Designing a minibinder against a CheW-like domain

The target was a CheW-like domain-containing protein from Sulfoacidibacillus.

Target sequence: MKVVIYRVGQNQYATPVESIQSIERMLPIRPVPGAAAHVLGVANLRGSVIAVSDLRKVLNVEEQAFTPESRLLISNGNGYVVDEALDIADCADDAWEHVGEQKVWQRGDQLIVWEDLQA

Starting binder sequence: SPSRRLSDEEVRNFLKVAGLLIQSMEAFPGKAGEAAPLLARMLRAVRERDAAEAWDSLGEILDVFPGQ

Backbone model:
Amino acid sequence: MKVVIYRVGQNQYATPVESIQSIERMLPIRPVPGAAAHVLGVANLRGSVIAVSDLRKVLNVEEQAFTPESRLLISNGNGYVVDEALDIADCADDAWEHVGEQKVWQRGDQLIVWEDLQA
Amino acid sequence: SPSRRLSDEEVRNFLKVAGLLIQSMEAFPGKAGEAAPLLARMLRAVRERDAAEAWDSLGEILDVFPGQ
Repeated sequence: MKVVIYRVGQNQYATPVESIQSIERMLPIRPVPGAAAHVLGVANLRGSVIAVSDLRKVLNVEEQAFTPESRLLISNGNGYVVDEALDIADCADDAWEHVGEQKVWQRGDQLIVWEDLQA
Repeated sequence: SPSRRLSDEEVRNFLKVAGLLIQSMEAFPGKAGEAAPLLARMLRAVRERDAAEAWDSLGEILDVFPGQ
């Protein structure tokens, strides 16, 4: 299967490419105060409204300031902020190993964690 | 164009955003009276697939709540 590989904090994650509608540069975000802590707000993606979540909050990783390398992963009409989009790679279906509650892929010297953005 | 129609996906996205706005109204009950008729206006625009009105209503709702 093909996956998008991305970085959140110091960790690498992979999501099936068929779950990713697009990878975008950061957009202006209008806050929605009082929503769940991971929700940053809403953005206008080429005329389409999207809710934007901070994947660092979702994955319980330390917040960082956005940088020029920050990206939005668009999945199911939602935007997820990641610290960097790294690669699109082929992964054997049997490459994933269960370690506790997580699925991991050892790709050379890199450890990549399975992330289903909808779960 | 002044009358762009919302796609099915865009309708679903506005409905997700409406859920977030309800959370904002719950968090700021002193603002709910002002926000509620604007949310109703947005939901009507979404039902009618009126992109311009849906976006305008959303902007007005977001202006009701404290922001950055």

The structures and binding effects described here were a prediction model's estimates, presumably reasonable but never measured.

The first variant, E10S, was predicted to be neutral, so the starting sequence remained the working design. Glu10, in the binder's first helix, had hydrogen-bonded to target Ser48 and rested against it, whereas the shorter serine hardly reached it. The glutamate's contacts therefore seemed dispensable.

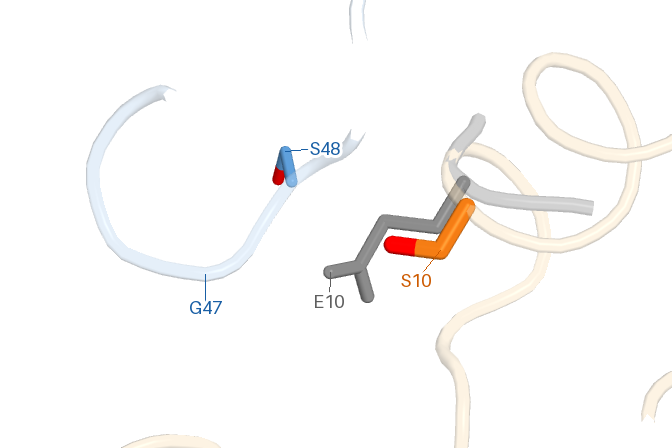
E10S near target Gly47 and Ser48, with the old side chain gray, the new one orange and target residues blue. Dashes in these pictures mark polar contacts in a single prediction; the discussion ignores those that don't recur across predictions.

A27K with P66Y was predicted to weaken binding. Lys27 in helix 1 added a hydrogen bond to the backbone of target Gly34, and Tyr66 in the binder's tail leaned on target Pro31. However, binder Gln23 lost its hold on target Ala35 and Ala36, which may have outweighed these gains.

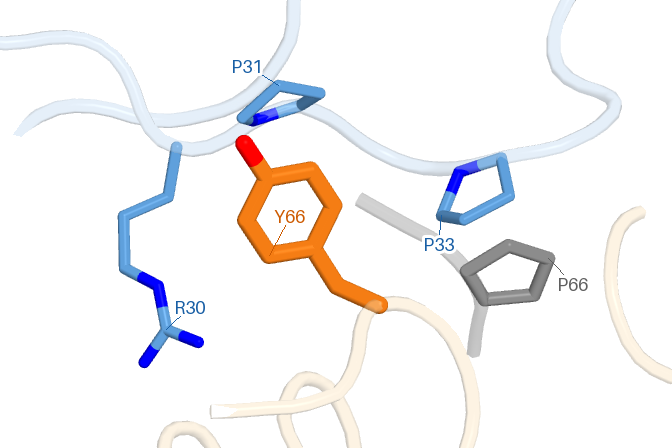
P66Y beside target Arg30, Pro31 and Pro33.

W55F came out behind in the prediction. Trp55 in helix 3 had covered target Asn44, Gly47, Ser48 and Val49 and hydrogen-bonded to the Gly47 backbone. Phenylalanine is smaller and lacks the ring NH, so it probably could not do both jobs, although the model could not place this variant reliably.

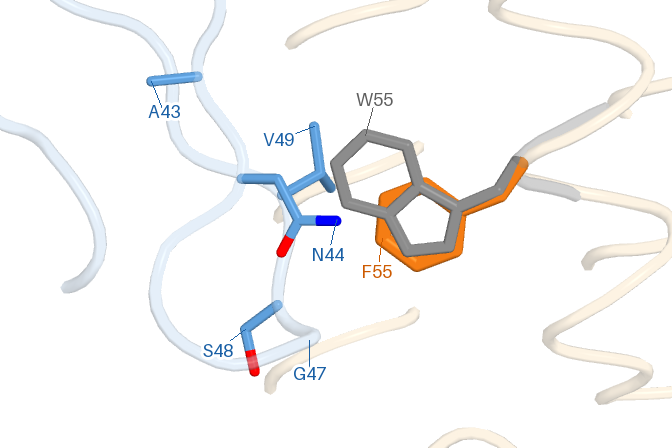
W55F with target Asn44, Gly47, Ser48 and Val49.

Predicted affinity decreased sharply with Q23M and S24L. In helix 1, Gln23 and Ser24 had hydrogen-bonded to the target backbone at Ala36 and Pro33, respectively. No dependable binding arrangement emerged, plausibly because hydrophobic side chains could not supply those bonds.

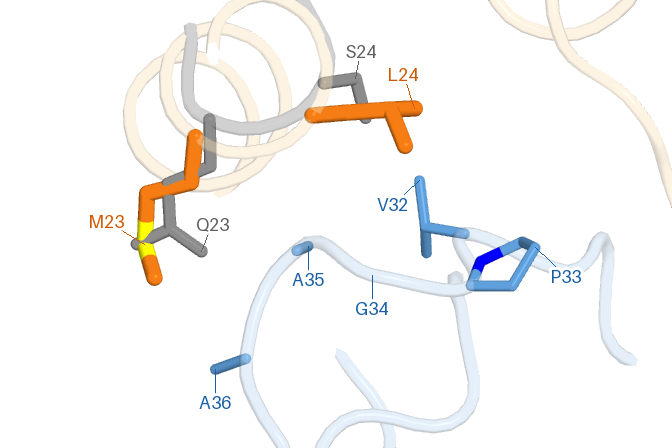
Q23M and S24L along the target segment from Val32 to Ala36.

P66E was predicted to strengthen binding and entered the working design. Pro66 in the binder's tail had grazed target Pro33, while glutamate lay just within reach of target Arg30. Attraction between opposite charges was a reasonable explanation, though this structure showed no salt bridge between them.

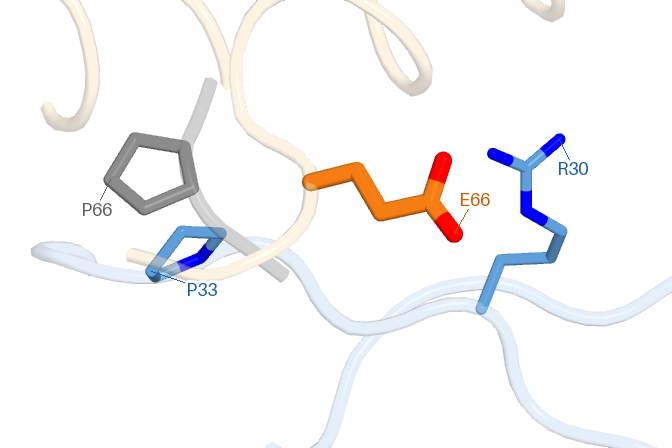
P66E near target Arg30 and Pro33.

K16N left predicted affinity about the same and was not kept. This helix 1 position exchanged a hydrogen bond to the backbone of target Asn76 for one to target Asn78, apparently an even trade.

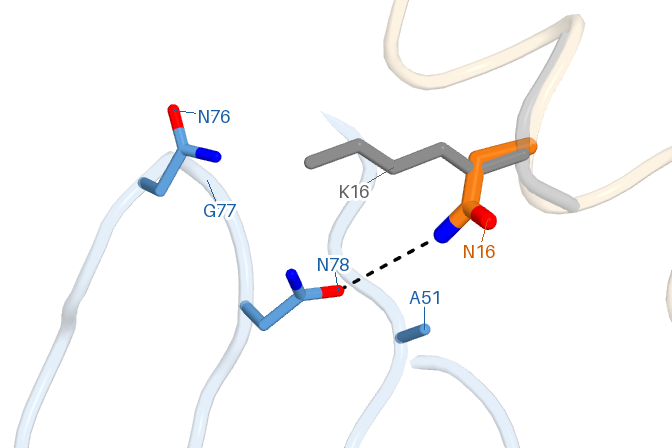
K16N beside target Asn76, Gly77 and Asn78.

A54S was predicted to be neutral and was also set aside. Neither alanine nor serine at this helix 3 position made lasting contact with the target, consistent with the lack of effect.

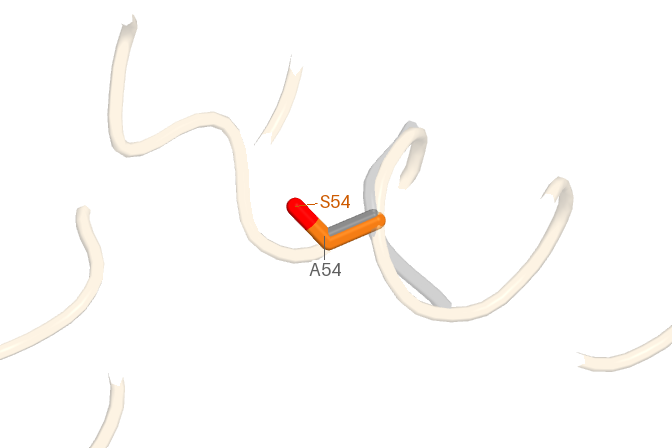
A54S, with no target residue close enough to be drawn.

L20A made the design much less likely to bind, by the model. Leu20 in helix 1 had nestled against target Val39, while alanine only brushed target Val32 and Ala35. Shortening the side chain presumably left a hydrophobic patch poorly covered.

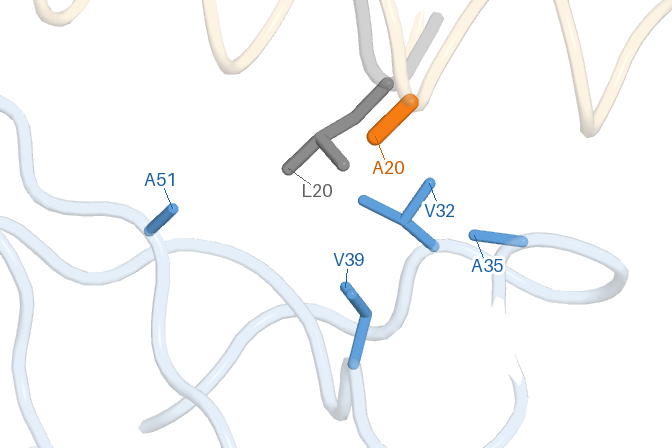
L20A among target Val32, Ala35, Val39 and Ala51.

E10N with L20W was predicted to be strongly deleterious. Binder Asn10 touched target Ser48 without the former hydrogen bond, and Trp20 spread over target Val32, Gly34, Ala35, Val39 and Ala51. Meanwhile, binder Val17 and Lys16 lost their contacts with target Val42 and Asn76, respectively. The large ring may have disturbed how helix 1 sat, though its effect was not isolated.

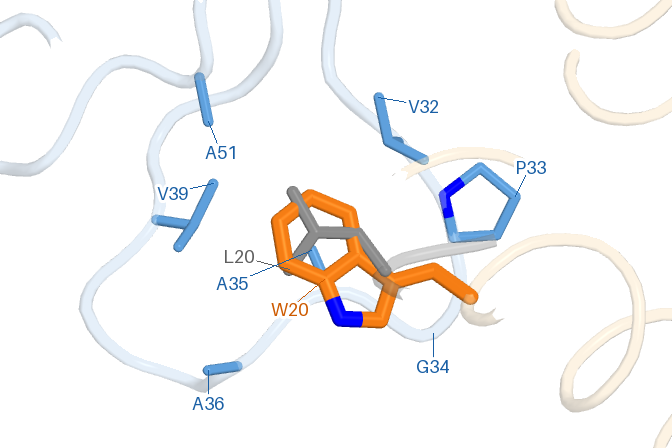
L20W with target Val32, Gly34, Ala35, Val39 and Ala51.

Predicted affinity decreased with F28M. Phe28, in the loop after helix 1, had lain across target Pro33 and Gly34. Methionine reached only Pro33, and binder Gln68 lost contact with that proline. A flat ring probably suited this target loop better than a flexible chain.

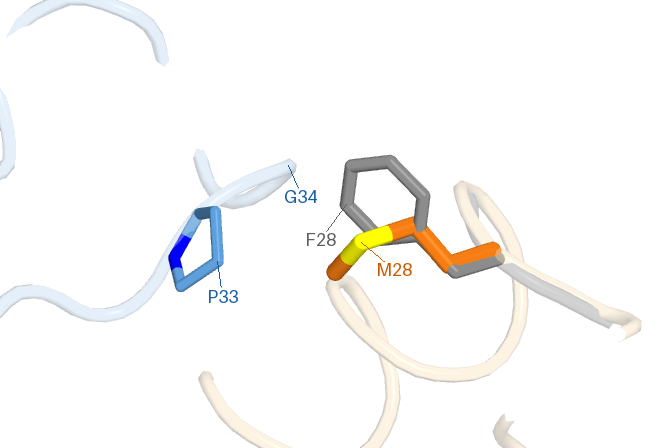
F28M next to target Pro33 and Gly34.

The variant combining L21I, I22L, G59N and L62F came out behind in the prediction. The two helix 1 positions had little or no target contact before or after. In helix 3, Asn59 gained a hydrogen bond to target Arg30, and Phe62 added target Val32 to leucine's partners, Arg30 and Val42. Yet binder Ala27 and Gln68 slipped off target Gly34 and Pro33, so the local gains may have come at the expense of neighbouring contacts.

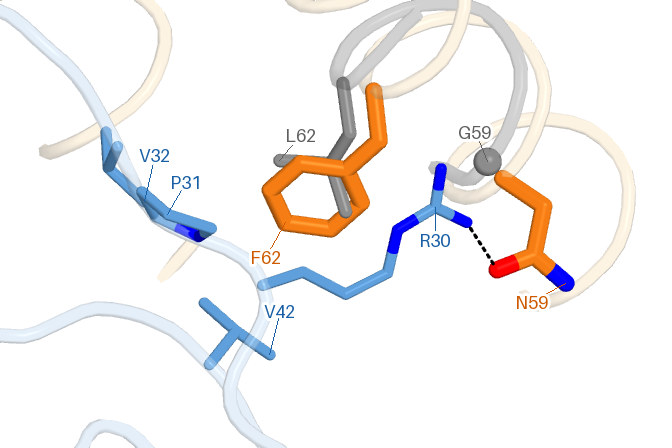
L62F and G59N near target Arg30, Val32 and Val42.

W55N with L62D was predicted to weaken binding greatly, and the model found no convincing complex. Small polar residues replaced the helix 3 side chains that had covered the target around Val49 and Val42. Loss of hydrophobic burial was the likely cause.

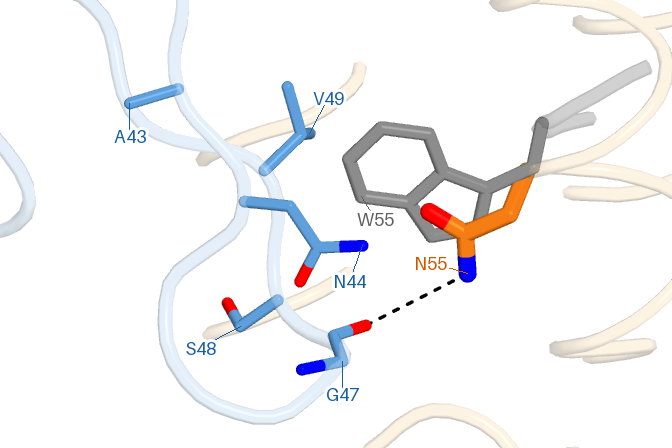
W55N with target Asn44, Gly47, Ser48 and Val49.

K16R with L62R fell far behind in the prediction, with the binder's placement uncertain. Binder Lys16 had bonded to target Asn76, but its position had already tolerated asparagine. Suspicion thus fell more on binder Arg62, which put a positive charge where leucine had met target Val42 and the positively charged Arg30.

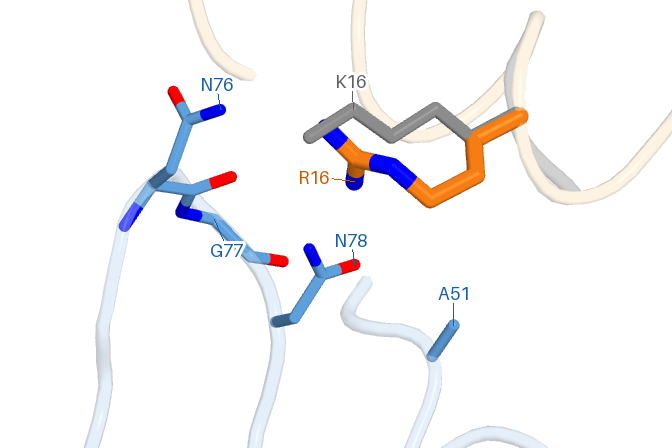
K16R, laid onto the earlier design's pose, near target Asn76, Gly77 and Asn78.

Together, F14H, L20K, A27S and F28L were predicted to be highly deleterious. Binder His14 retained contact with target Val49, but Lys20 no longer reached target Val39, and Ser27 and Leu28 let go of the target's Pro33–Gly34 loop. The whole binder shifted, perhaps partly because a charged lysine is costly to bury in a hydrophobic site.

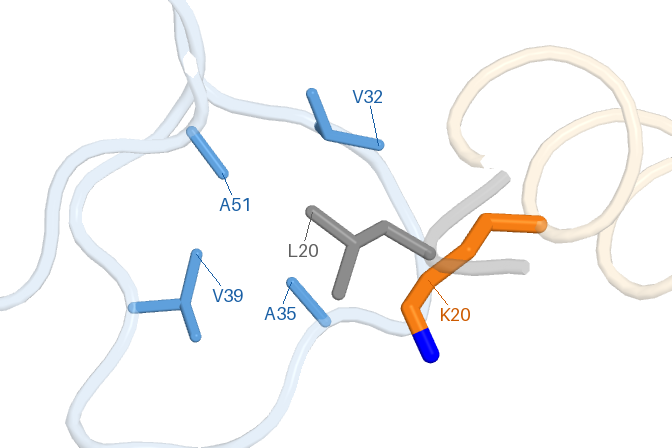
L20K with target Val32, Ala35, Val39 and Ala51.

F28Y with L62F brought a large decrease in predicted affinity. Binder Phe62 again reached target Val32, but Tyr28 lacked phenylalanine's contact with target Gly34. Binder Gln23 and Gln68 also lost their contacts along that target loop, suggesting that the added bulk spoiled the fit there.

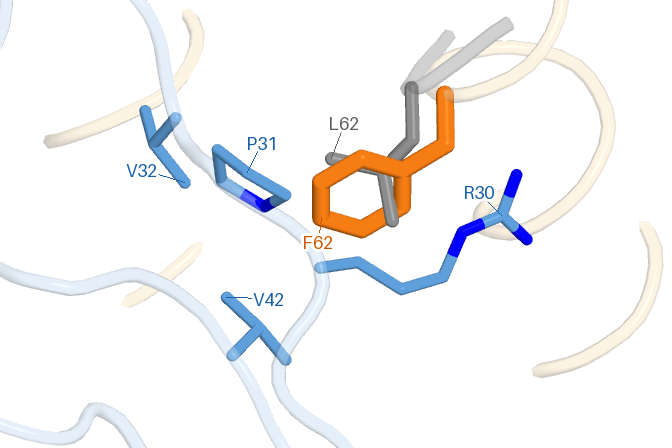
L62F beside target Arg30, Val32 and Val42.

With E9Q, L21F, S24N and L62Y, the design was far less likely to bind, by the model. The replacements put at risk hydrogen bonds to target Gln21 and Pro33 and added bulk near target Val32 and Val42. Without a trustworthy structure, the cause could not be assigned.

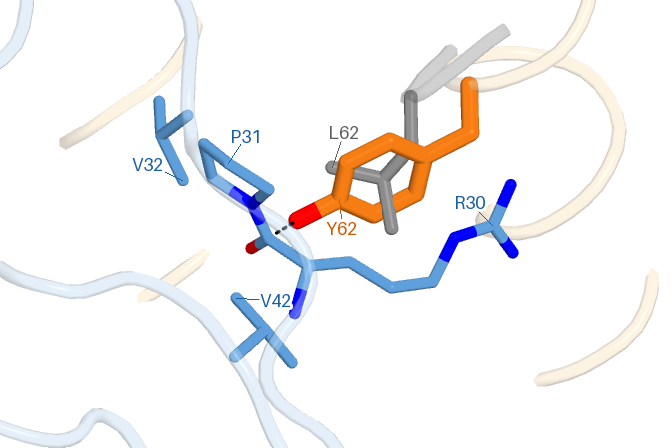
L62Y beside target Arg30, Val32 and Val42.

With E9R, K16N, I22V and G59M, the design was more likely to bind, by the model, and all four joined P66E in the working design. Binder Arg9 gave up the hydrogen bond to target Gln21, Asn16 bonded to target Asn78 instead of Asn76, and Asn13 gained contact with target Gly77. Binder Val22 stayed clear of the interface, and Met59 only skimmed target Arg30. These modest changes did not clearly explain the gain, and K16N alone had been neutral.

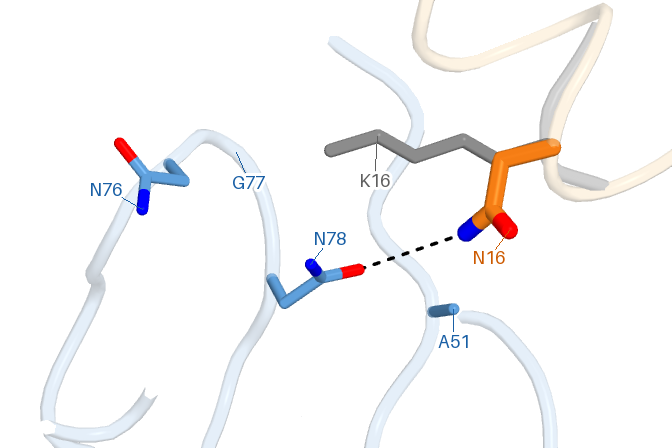
K16N with target Asn76, Gly77 and Asn78.

S24F with L62F was predicted to weaken binding severely, and no reliable complex was obtained. Phenylalanine could not reproduce the hydrogen bond from binder Ser24 to the backbone of target Pro33, and the two new rings may have crowded the interface.

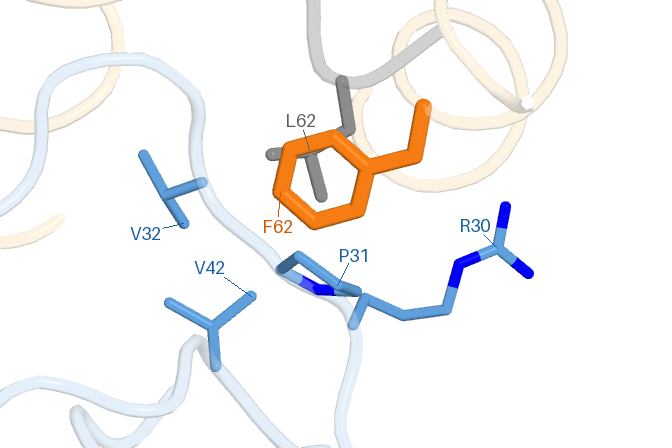
L62F near target Arg30, Pro31, Val32 and Val42.

A18R with A54S was predicted to be beneficial, and both were carried forward. Neither position, in helices 1 and 3 respectively, held a lasting target contact before or after. Elsewhere, the hydrogen bond to target Ser48 passed from binder Glu10 to Asn13, and binder Val17 gained contact with target Val49. The effect was presumably indirect, and the earlier neutrality of A54S pointed to A18R or the combination.

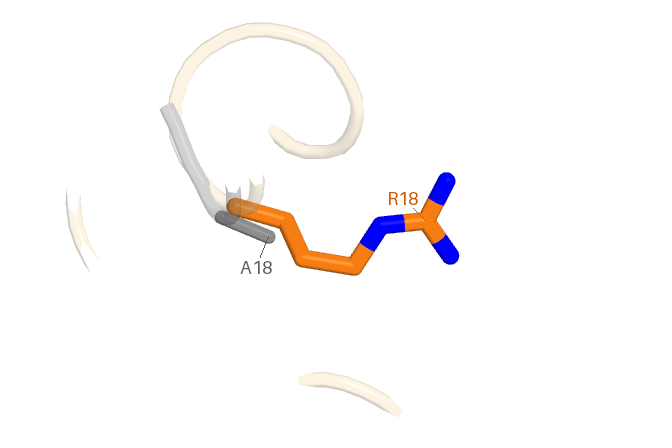
A18R, with no target residue close enough to be drawn.

This variant was the best overall, carrying E9R, K16N, A18R, I22V, A54S, G59M and P66E. It came out far ahead of the starting design in the prediction, with a confidently modelled interface in which binder Asp63 and Glu66 both formed salt bridges with target Arg30.

Final binder sequence: SPSRRLSDREVRNFLNVRGLLVQSMEAFPGKAGEAAPLLARMLRAVRERDAAESWDSLMEILDVFEGQ

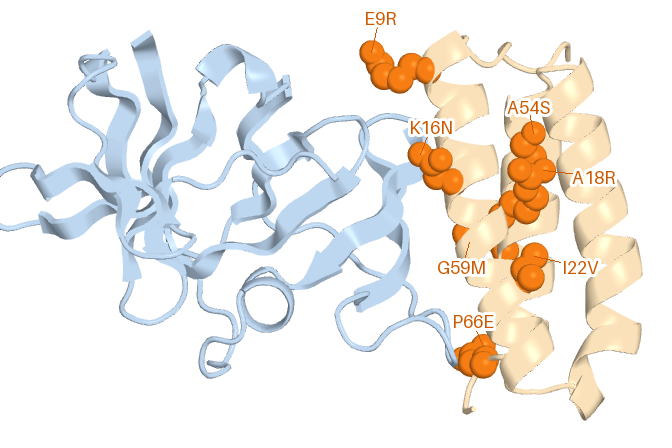
The final complex, with the target pale blue, the binder pale orange and side chains that differ from the start as orange spheres.

Against this target, the predictions favored keeping the central hydrophobic contacts and making changes around them. The clearest preferences were for binder Trp55 over target Asn44 and Gly47 to Val49, a medium-sized Leu20 against target Val39, and aromatic Phe28 on target Pro33. Leucine also seemed preferred at binder position 62, beside target Arg30, although it was only ever replaced in combinations. Binder Phe14, Val17 and Phe65 added to this nonpolar surface.

Among polar contacts, the favored designs kept binder Asn13, Gln23 and Ser24 bonded to the target backbone and placed acidic residues at 63 and 66 near target Arg30. Binder positions 9, 10, 16, 18, 22, 54 and 59 tolerated change. The predictions disfavored variants that shrank the hydrophobic anchors, put charge at 20 or 62, or added bulk at 20, 24, 28 or 62, even when the larger side chain touched more of the target.